User: The target is an amino acid-binding protein from Desulfovibrionaceae.

Target sequence: MFDRNVTKVVQDCILDSGIQAKVVAEKINKPYSTLMREINPFDASAKLGAETLLEIMKVTDDIRPLQFMAMEMGYDLDTGTA

Starting antibody Fv, numbered sequentially along each chain: VH: QVQLVQSGAEVKKPGASVKVSCKASGYTFTDKEIHWVRQAPGQGLEYMGWISPNRGITNYAQKFQGRVTMTRDTSISTVYMEVRRLRSDDTAVYYCATGIDNNIVWGQGTLVTVSS VL: DIVMTQSPSSLSASVGDRVTITCRASQNVHNMLHWYQHEPGKAPKLLIYAASKLAGGVTSRFSGSGSGTDFTLTISTLQPEDFATYYCLQDRLTIDTFGGGTKVDIK

Predicted complex (target, then binder):
Amino acid sequence: MFDRNVTKVVQDCILDSGIQAKVVAEKINKPYSTLMREINPFDASAKLGAETLLEIMKVTDDIRPLQFMAMEMGYDLDTGTA
Amino acid sequence: QVQLVQSGAEVKKPGASVKVSCKASGYTFTDKEIHWVRQAPGQGLEYMGWISPNRGITNYAQKFQGRVTMTRDTSISTVYMEVRRLRSDDTAVYYCATGIDNNIVWGQGTLVTVSS
Amino acid sequence: DIVMTQSPSSLSASVGDRVTITCRASQNVHNMLHWYQHEPGKAPKLLIYAASKLAGGVTSRFSGSGSGTDFTLTISTLQPEDFATYYCLQDRLTIDTFGGGTKVDIK
Repeated sequence: MFDRNVTKVVQDCILDSGIQAKVVAEKINKPYSTLMREINPFDASAKLGAETLLEIMKVTDDIRPLQFMAMEMGYDLDTGTA
Repeated sequence: QVQLVQSGAEVKKPGASVKVSCKASGYTFTDKEIHWVRQAPGQGLEYMGWISPNRGITNYAQKFQGRVTMTRDTSISTVYMEVRRLRSDDTAVYYCATGIDNNIVWGQGTLVTVSS
Repeated sequence: DIVMTQSPSSLSASVGDRVTITCRASQNVHNMLHWYQHEPGKAPKLLIYAASKLAGGVTSRFSGSGSGTDFTLTISTLQPEDFATYYCLQDRLTIDTFGGGTKVDIK
């Protein structure tokens, strides 16, 4: 589609996590069907909220969405944290 | 009304370089990356890479790493794609493209001919 | 880079035929697989996006199916304007890749 967006990266976080998407939805207290619409990068009508984005990164232990956003703003994340 | 307009056809000798421009209009230039695709005569479509105009971040397909450079000039809403050390198999039509609203806007294409 | 294997590389068909084209990805691309129609001398035209969704202004004779690694484009009733070359494209990762193309010729 020649269209990079952060929602594609969030969908990958869930699908690559080894955690079933229904379990991710349960852990973040969100209906499964709602989560699946919000992480669909091709659905312009469903918006992924910033709080949901943060919760997904915590549950999947995957900061690729944060890295994507930093790069778009011209920053590179140096993960010097423990 | 989104439009990508490319520079005109070029003829080059092997070993030279070519720089193709792609001028964007009808949207906020810094919001969208620009992708480059080429097609050699009698061949399939070949993906080359992309540039994000905001910070000039680039990524190139493995085949082109080291020979292709993409740059931008935000003051004139234009990206550039340069191929160095041209070979005869770089003869192709080169396209810029961007995705908007689940659709694709293409440049008109730029024929680059590399001949001895 | 993800390798896309498209088949057949060419086929001959008559107006009115049902045509089926396949793509296989070397690794999972989920639904991030798109189909393009290409005529020489023109820019490629998006037909199907997200494996199965019809692009704006595209006739419903075109349909797509599949997910993961195996994908199919179907033309239900081939028309004279459908004689072209068809490509799949994946855009799951940082670098996109095209399939090798399928040329659909008049029989």

Expert: All structures and binding effects discussed here are computed predictions, not experimental measurements.

User: What does heavy-chain E33L/I57S with light-chain R92N do?

Expert: Heavy-chain Glu33 lies against target Arg4 and the like-charged Asp3, heavy-chain Ile57 touches target Met71, and light-chain Arg92 forms salt bridges with target Asp12 and Asp16. Predicted binding is about the same, so the starting sequence remains the working design. Leu33 keeps its neighbours without the repulsion and light-chain Leu93 gains packing, but the Met71 contact and both bridges disappear. Gains and losses may cancel.

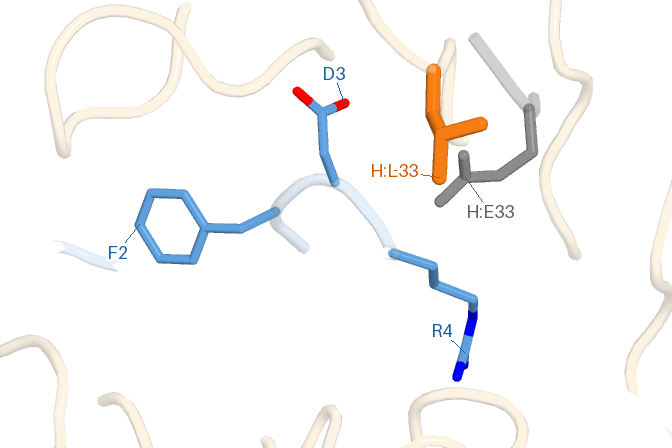
Heavy-chain E33L beside target Asp3 and Arg4, with the old side chain gray, the new one orange and target residues blue. Dashes in these pictures mark polar contacts in a single prediction; a bond that most other predictions lack is treated as absent in the text.

User: What about heavy-chain N102R with light-chain D91Y/D96F?

Expert: Heavy-chain Asn102 hydrogen-bonds to the backbone of target Phe42. Light-chain Asp91 bonds to target Met1 and Lys8, while Asp96 grazes target Phe2. This step is predicted to impair binding severely and is dropped. No reliable pose emerges, though removing two acids near the target's positive amino terminus and Lys8 could be costly.

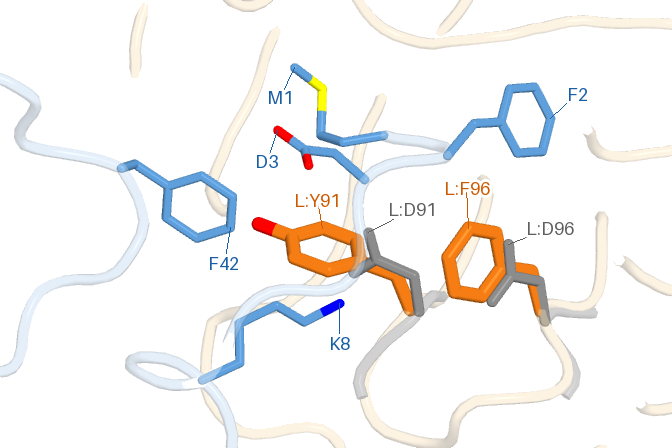
Light-chain D91Y/D96F, overlaid on the earlier pose, near target Met1, Phe2 and Lys8.

User: And heavy-chain N102I/N103Y?

Expert: Asn102 has that bond to target Phe42, and Asn103 only brushes target Met1. The variant is expected to be a weaker binder and is set aside. Both new side chains merely skim target Phe2, which probably fails to repay the lost hydrogen bond.

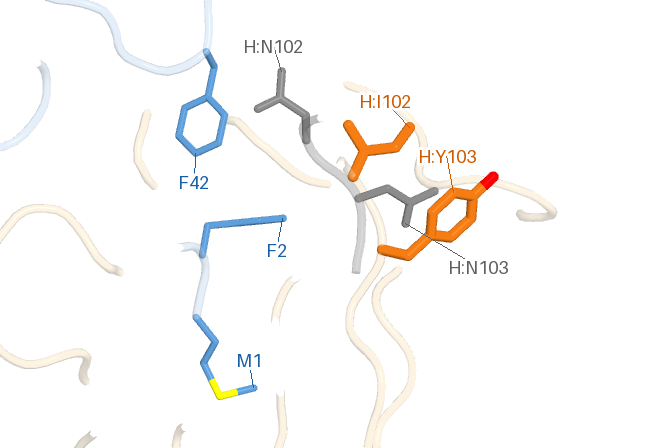
Heavy-chain N102I/N103Y with target Met1, Phe2 and Phe42.

User: How does light-chain T94E fare?

Expert: Thr94 has no lasting contact with the target. The mutation is expected to enhance affinity and enters the working design. Glu94 only just reaches target Arg4, so charge attraction is a plausible reason, though the contacts show little.

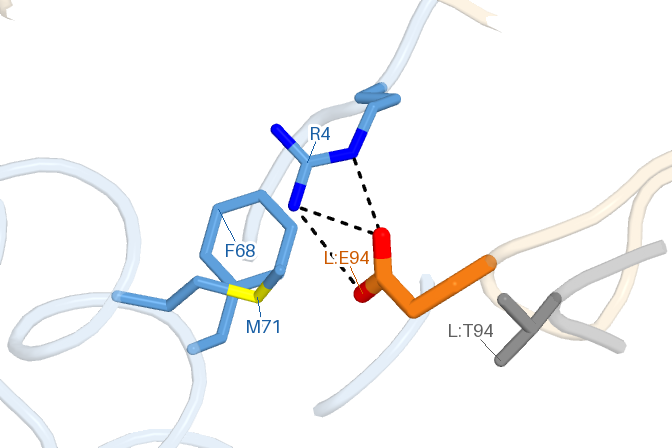
Light-chain T94E with target Arg4, Phe68 and Met71.

User: What follows from heavy-chain E33I/N102Y with light-chain R92N?

Expert: Heavy-chain Glu33 and Asn102 bond to the target backbone at Arg4 and Phe42 respectively, and light-chain Arg92 pairs with target Asp12 and Asp16. A far weaker binder is expected, so the working design stays. The pose is uncertain, and the loss of these polar links is only a possible cause.

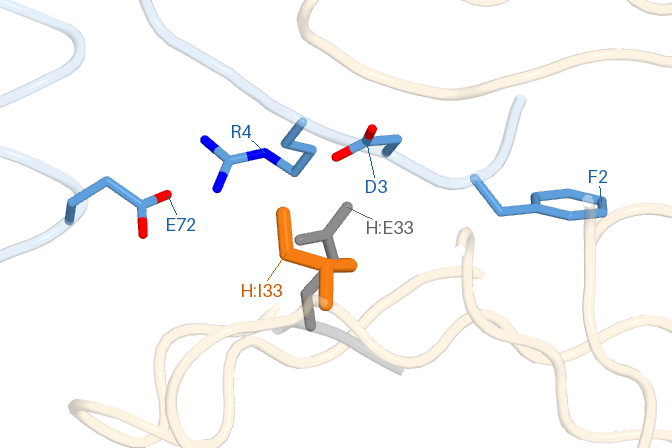
Heavy-chain E33I, overlaid on the earlier pose, near target Asp3 and Arg4.

User: What about heavy-chain H35T/N103I with light-chain D91A?

Expert: Heavy-chain His35 lightly touches target Phe2 and Arg4, heavy-chain Asn103 has no stable partner, and light-chain Asp91 bonds to target Met1 and Lys8. The combination is expected to reduce affinity sharply and is discarded. It cannot be placed with confidence. Losing Asp91 may matter again, but neither step isolates it.

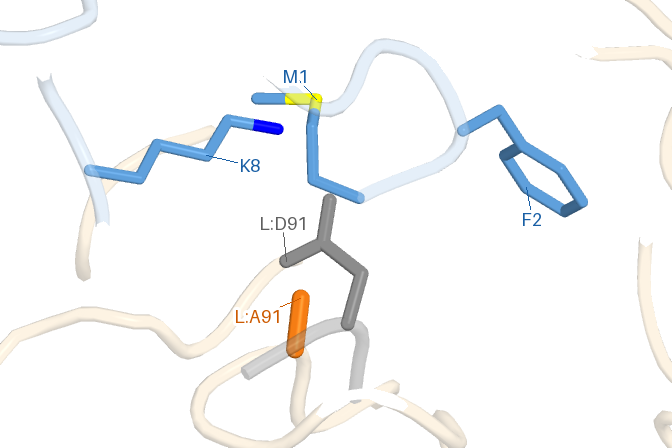
Light-chain D91A with target Met1, Phe2 and Lys8.

User: What does heavy-chain N59Y with light-chain N31T do?

Expert: Heavy-chain Asn59 makes no persistent contact, and light-chain Asn31 grazes target Gln11. The pair is predicted to impair binding and is left out. Tyr59 brushes target Met71 while Thr31 loses touch with the target, small changes that do not explain the result.

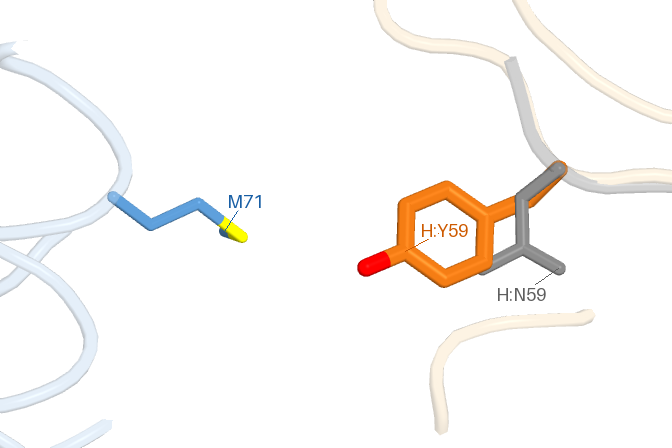
Heavy-chain N59Y near target Met71, with the old binder overlaid on the new pose.

User: And light-chain H30R?

Expert: His30, in the first light-chain loop, rests on target Leu15 and hydrogen-bonds to target Asp16. Expected affinity is essentially unchanged, so the mutation is not adopted. Arg30 keeps the packing and forms salt bridges with target Asp12 and Asp16. Light-chain Arg92 already engages both acids, which may limit the benefit.

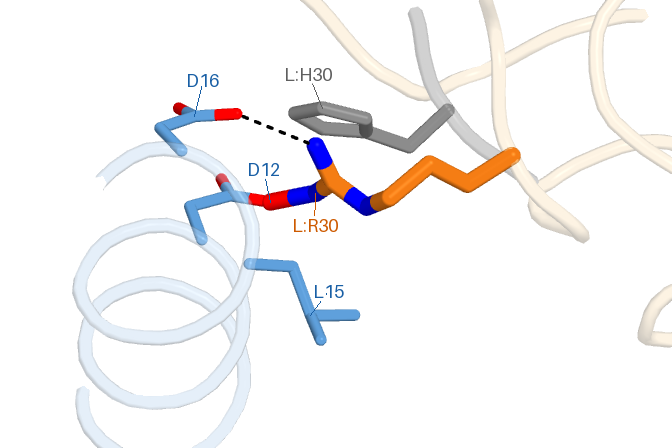
Light-chain H30R with target Asp12, Leu15 and Asp16.

User: What happens with light-chain L89W?

Expert: Leu89, at the base of the third light-chain loop, just touches target Met1. The mutation is predicted to impair binding greatly and is rejected. Trp89 presses against target Met1 and Phe2, and light-chain Asn31 now meets target Phe42. Despite the added contact, the large ring probably crowds the pocket that holds the target's amino terminus.

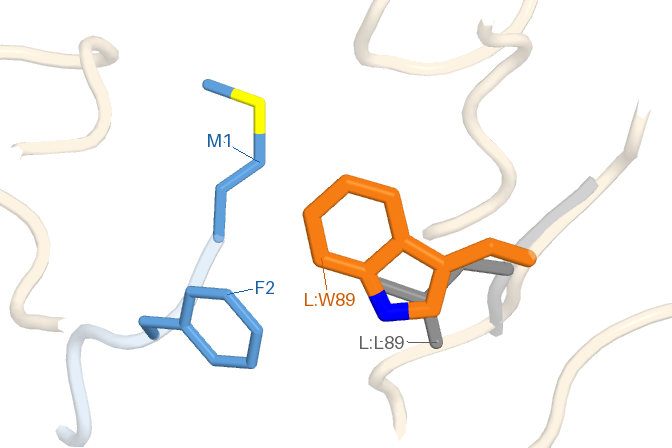
Light-chain L89W near target Met1 and Phe2, with the old binder overlaid on the new pose.

User: How about heavy-chain E33F/N102W with light-chain M32Q?

Expert: Heavy-chain Glu33 and Asn102 bond to target Arg4 and Phe42, and light-chain Met32 lies against target Lys8 and Phe42. This variant is expected to be a much weaker binder and is not kept. Gln32 preserves its contacts and the new rings pack against the target, but both old hydrogen bonds vanish, and heavy-chain Trp50 leaves target Arg4. Bulk seems a poor substitute for those bonds.

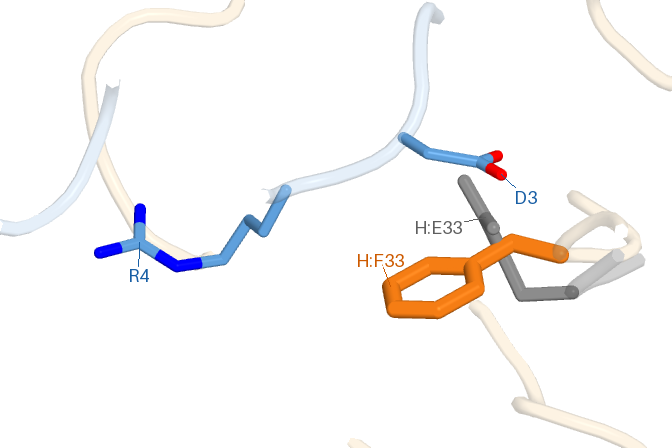
Heavy-chain E33F near target Asp3 and Arg4, with the old binder overlaid on the new pose.

User: What does heavy-chain H35Y/T98L/N102W give?

Expert: His35 skims target Phe2 and Arg4, Thr98 has no regular contact, and Asn102 holds target Phe42. Affinity is expected to fall steeply, so the working design stands. Tyr35 engages target Met1 and Phe2, Leu98 grazes Met1, and Trp102 lies on target Phe2 and Phe42. Bonds to the target backbone at Phe42 and Arg4 are lost, perhaps because the larger residues displace the target.

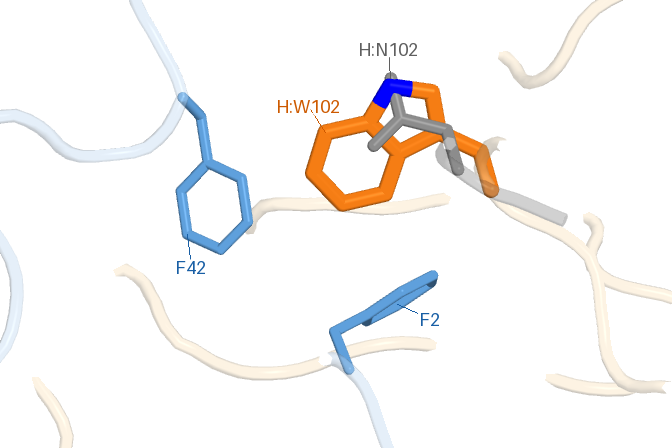
Heavy-chain N102W near target Phe2 and Phe42, with the old binder overlaid on the new pose.

User: And heavy-chain N103R/I104Y?

Expert: Asn103 has no stable contact, whereas Ile104 sits against target Met1 and Phe2. The step is predicted to impair binding heavily and is dropped. Arg103 finds no partner. Tyr104 keeps the packing and adds a bond to the Met1 backbone, but heavy-chain Asn102 loses its hold on target Phe42, suggesting that the loop has shifted.

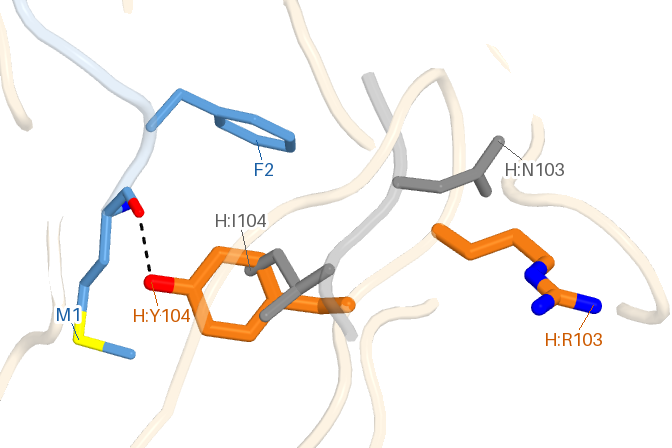
Heavy-chain N103R/I104Y with target Met1 and Phe2.

User: What about heavy-chain R55K/I57R?

Expert: In the second heavy-chain loop, Arg55 rests on target Met73 and Ile57 on target Met71. The pair is predicted to improve binding and is carried forward. Both contacts survive, Arg57 adds a salt bridge to target Glu72, and heavy-chain Ser52 hydrogen-bonds to the same acid. Engaging Glu72 is the likely gain, although neither mutation is tested alone.

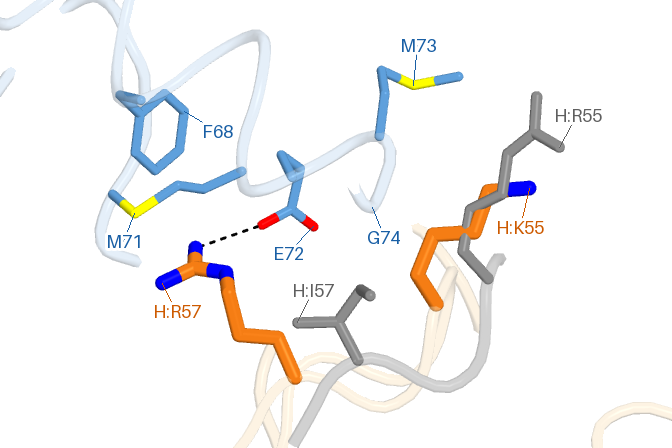
Heavy-chain R55K/I57R with target Met71, Glu72 and Met73.

User: How does heavy-chain K32T with light-chain H30R fare?

Expert: Heavy-chain Lys32 forms a salt bridge with target Asp3, and light-chain His30 contacts target Leu15 and Asp16. Predicted binding holds level, and neither mutation is taken up. Arg30 bridges to target Asp12 and Asp16 and bonds to the Leu15 backbone, while Thr32 scarcely reaches Asp3. The effects may offset each other or both be small.

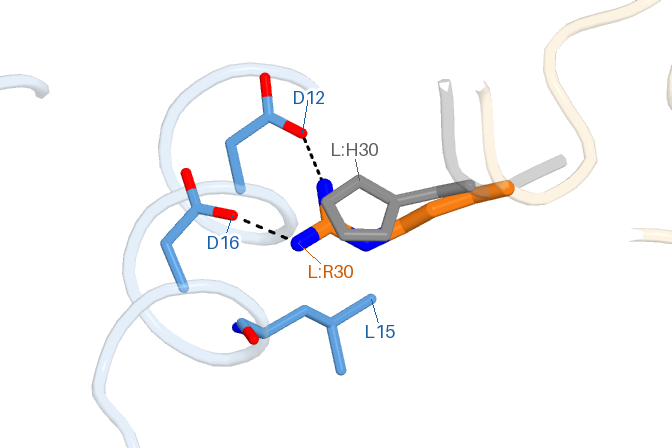
Light-chain H30R beside target Asp12, Leu15 and Asp16.

User: What comes of heavy-chain G99R/I104V with light-chain I95K?

Expert: Heavy-chain Gly99 brushes target Met1 and Phe2, heavy-chain Ile104 packs against both, and light-chain Ile95 grazes target Arg4. The set is expected to reduce affinity greatly and is discarded. Arg99 meets Phe2, Val104 loses contact and Lys95 adds nothing new. Hydrogen bonds to target Met1, Phe42 and Glu72 also go, so reshaping the pocket may unsettle the wider interface.

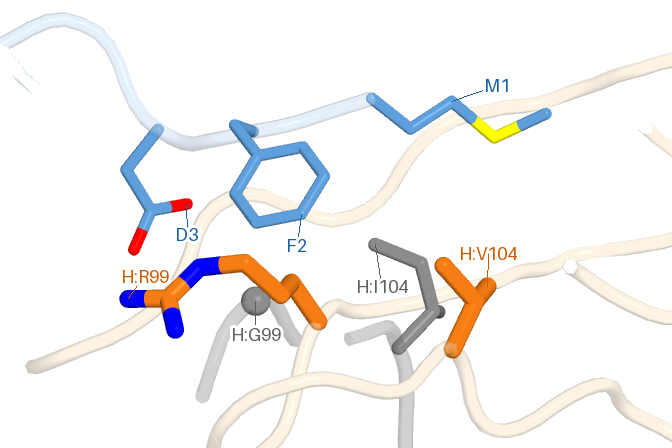
Heavy-chain G99R/I104V with target Met1, Phe2 and Asp3.

User: And light-chain H30R/M32Y/K53N?

Expert: His30 contacts target Leu15 and Asp16, Met32 now lies on target Lys8 and Pro41, and Lys53 has no consistent partner. This variant is expected to be a stronger binder and becomes the working design. Arg30 pairs with target Asp12 and Asp16, while Asn53 stays free. Tyr32 retains the old packing, adds target Phe42 and hydrogen-bonds to target Gln11. Since H30R alone is neutral in an earlier step, the tyrosine is a plausible contributor, but its effect is not isolated.

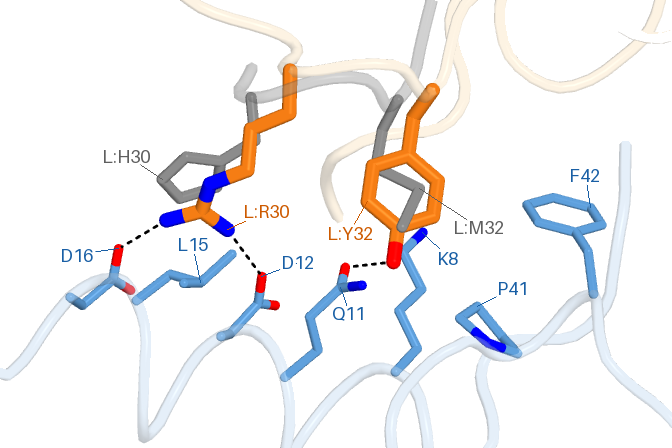
Light-chain H30R/M32Y with target Lys8, Gln11, Asp12, Asp16 and Phe42.

User: What does heavy-chain K32H with light-chain E94T do?

Expert: Heavy-chain Lys32 pairs with target Asp3, and light-chain Glu94 bonds through its backbone to target Arg4. Little change in affinity is expected, so the working design is retained. His32 hydrogen-bonds to Asp3 and packs against it, and Thr94 keeps the backbone bond. Preserving both partners may explain why reversing T94E shows no net cost here.

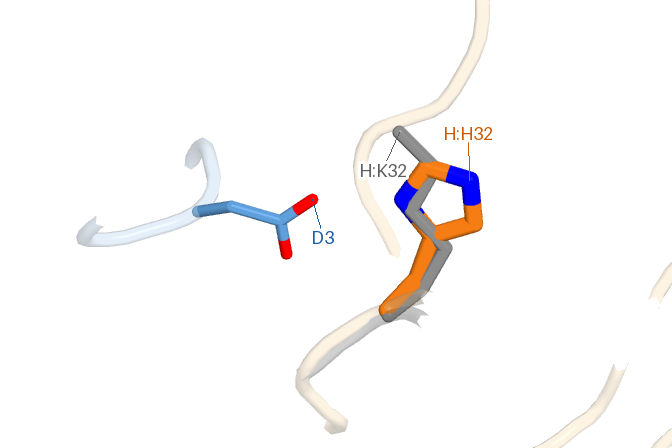
Heavy-chain K32H with target Asp3.

User: How about light-chain Y32R?

Expert: Tyr32 lies against target Lys8, Pro41 and Phe42 and bonds to target Gln11. The mutation is predicted to impair binding, so the tyrosine stays. Arg32 keeps most of these partners and gains a salt bridge to target Asp12, but loses Pro41. Heavy-chain Glu33 and His35 also lose bonds to the target's first residues. The ring probably fits this surface better than another flexible, charged side chain.

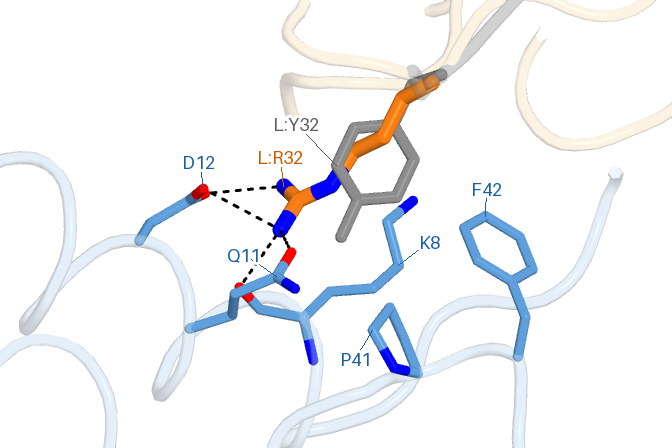
Light-chain Y32R with target Lys8, Gln11, Asp12, Pro41 and Phe42.

User: Which design comes out best, and what does this target want from a binder?

Expert: The best carries heavy-chain R55K/I57R and light-chain H30R/M32Y/K53N/T94E. It is expected to be a much stronger binder than the start, and its interface is modelled with confidence.

Final design: VH: QVQLVQSGAEVKKPGASVKVSCKASGYTFTDKEIHWVRQAPGQGLEYMGWISPNKGRTNYAQKFQGRVTMTRDTSISTVYMEVRRLRSDDTAVYYCATGIDNNIVWGQGTLVTVSS VL: DIVMTQSPSSLSASVGDRVTITCRASQNVRNYLHWYQHEPGKAPKLLIYAASNLAGGVTSRFSGSGSGTDFTLTISTLQPEDFATYYCLQDRLEIDTFGGGTKVDIK

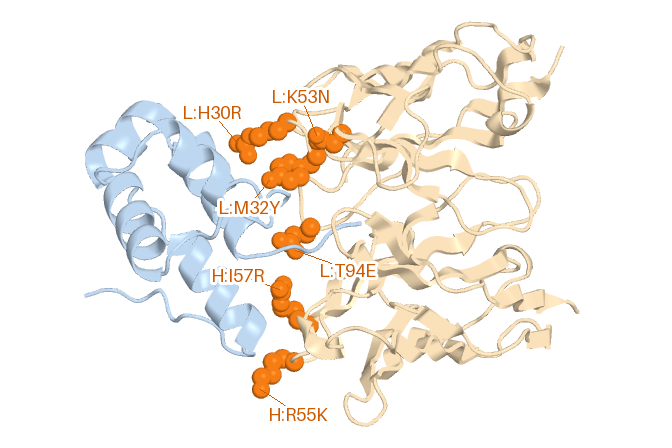
The final complex, with the target pale blue, the binder pale orange and side chains that differ from the start as orange spheres.

The predictions favor a snug, largely hydrophobic pocket between the chains for target Met1 and Phe2. Heavy-chain Val37, Tyr47, Ile104 and Trp106 and light-chain Leu89 line it, although which target residue sits deepest varies between models. Polar side chains hold the target backbone: heavy-chain Glu33, His35 and Asn102, and light-chain Asp91 and Asp96.

Around the pocket, they favor complementary charge. Heavy-chain Arg57 meets target Glu72, light-chain Arg30 and Arg92 meet target Asp12 and Asp16, and binder acids flank target Arg4. Light-chain position 32 does best, among the variants tried, with a tyrosine that both packs and hydrogen-bonds, while heavy-chain position 32 appears more tolerant.

They argue against added bulk in the pocket, most clearly at light-chain position 89. Every variant replacing heavy-chain Asn102 or light-chain Asp91 is also predicted to bind more weakly, though always alongside other mutations. An extra salt bridge is not enough in itself, and the favored changes add contacts at the rim while leaving the pocket residues intact.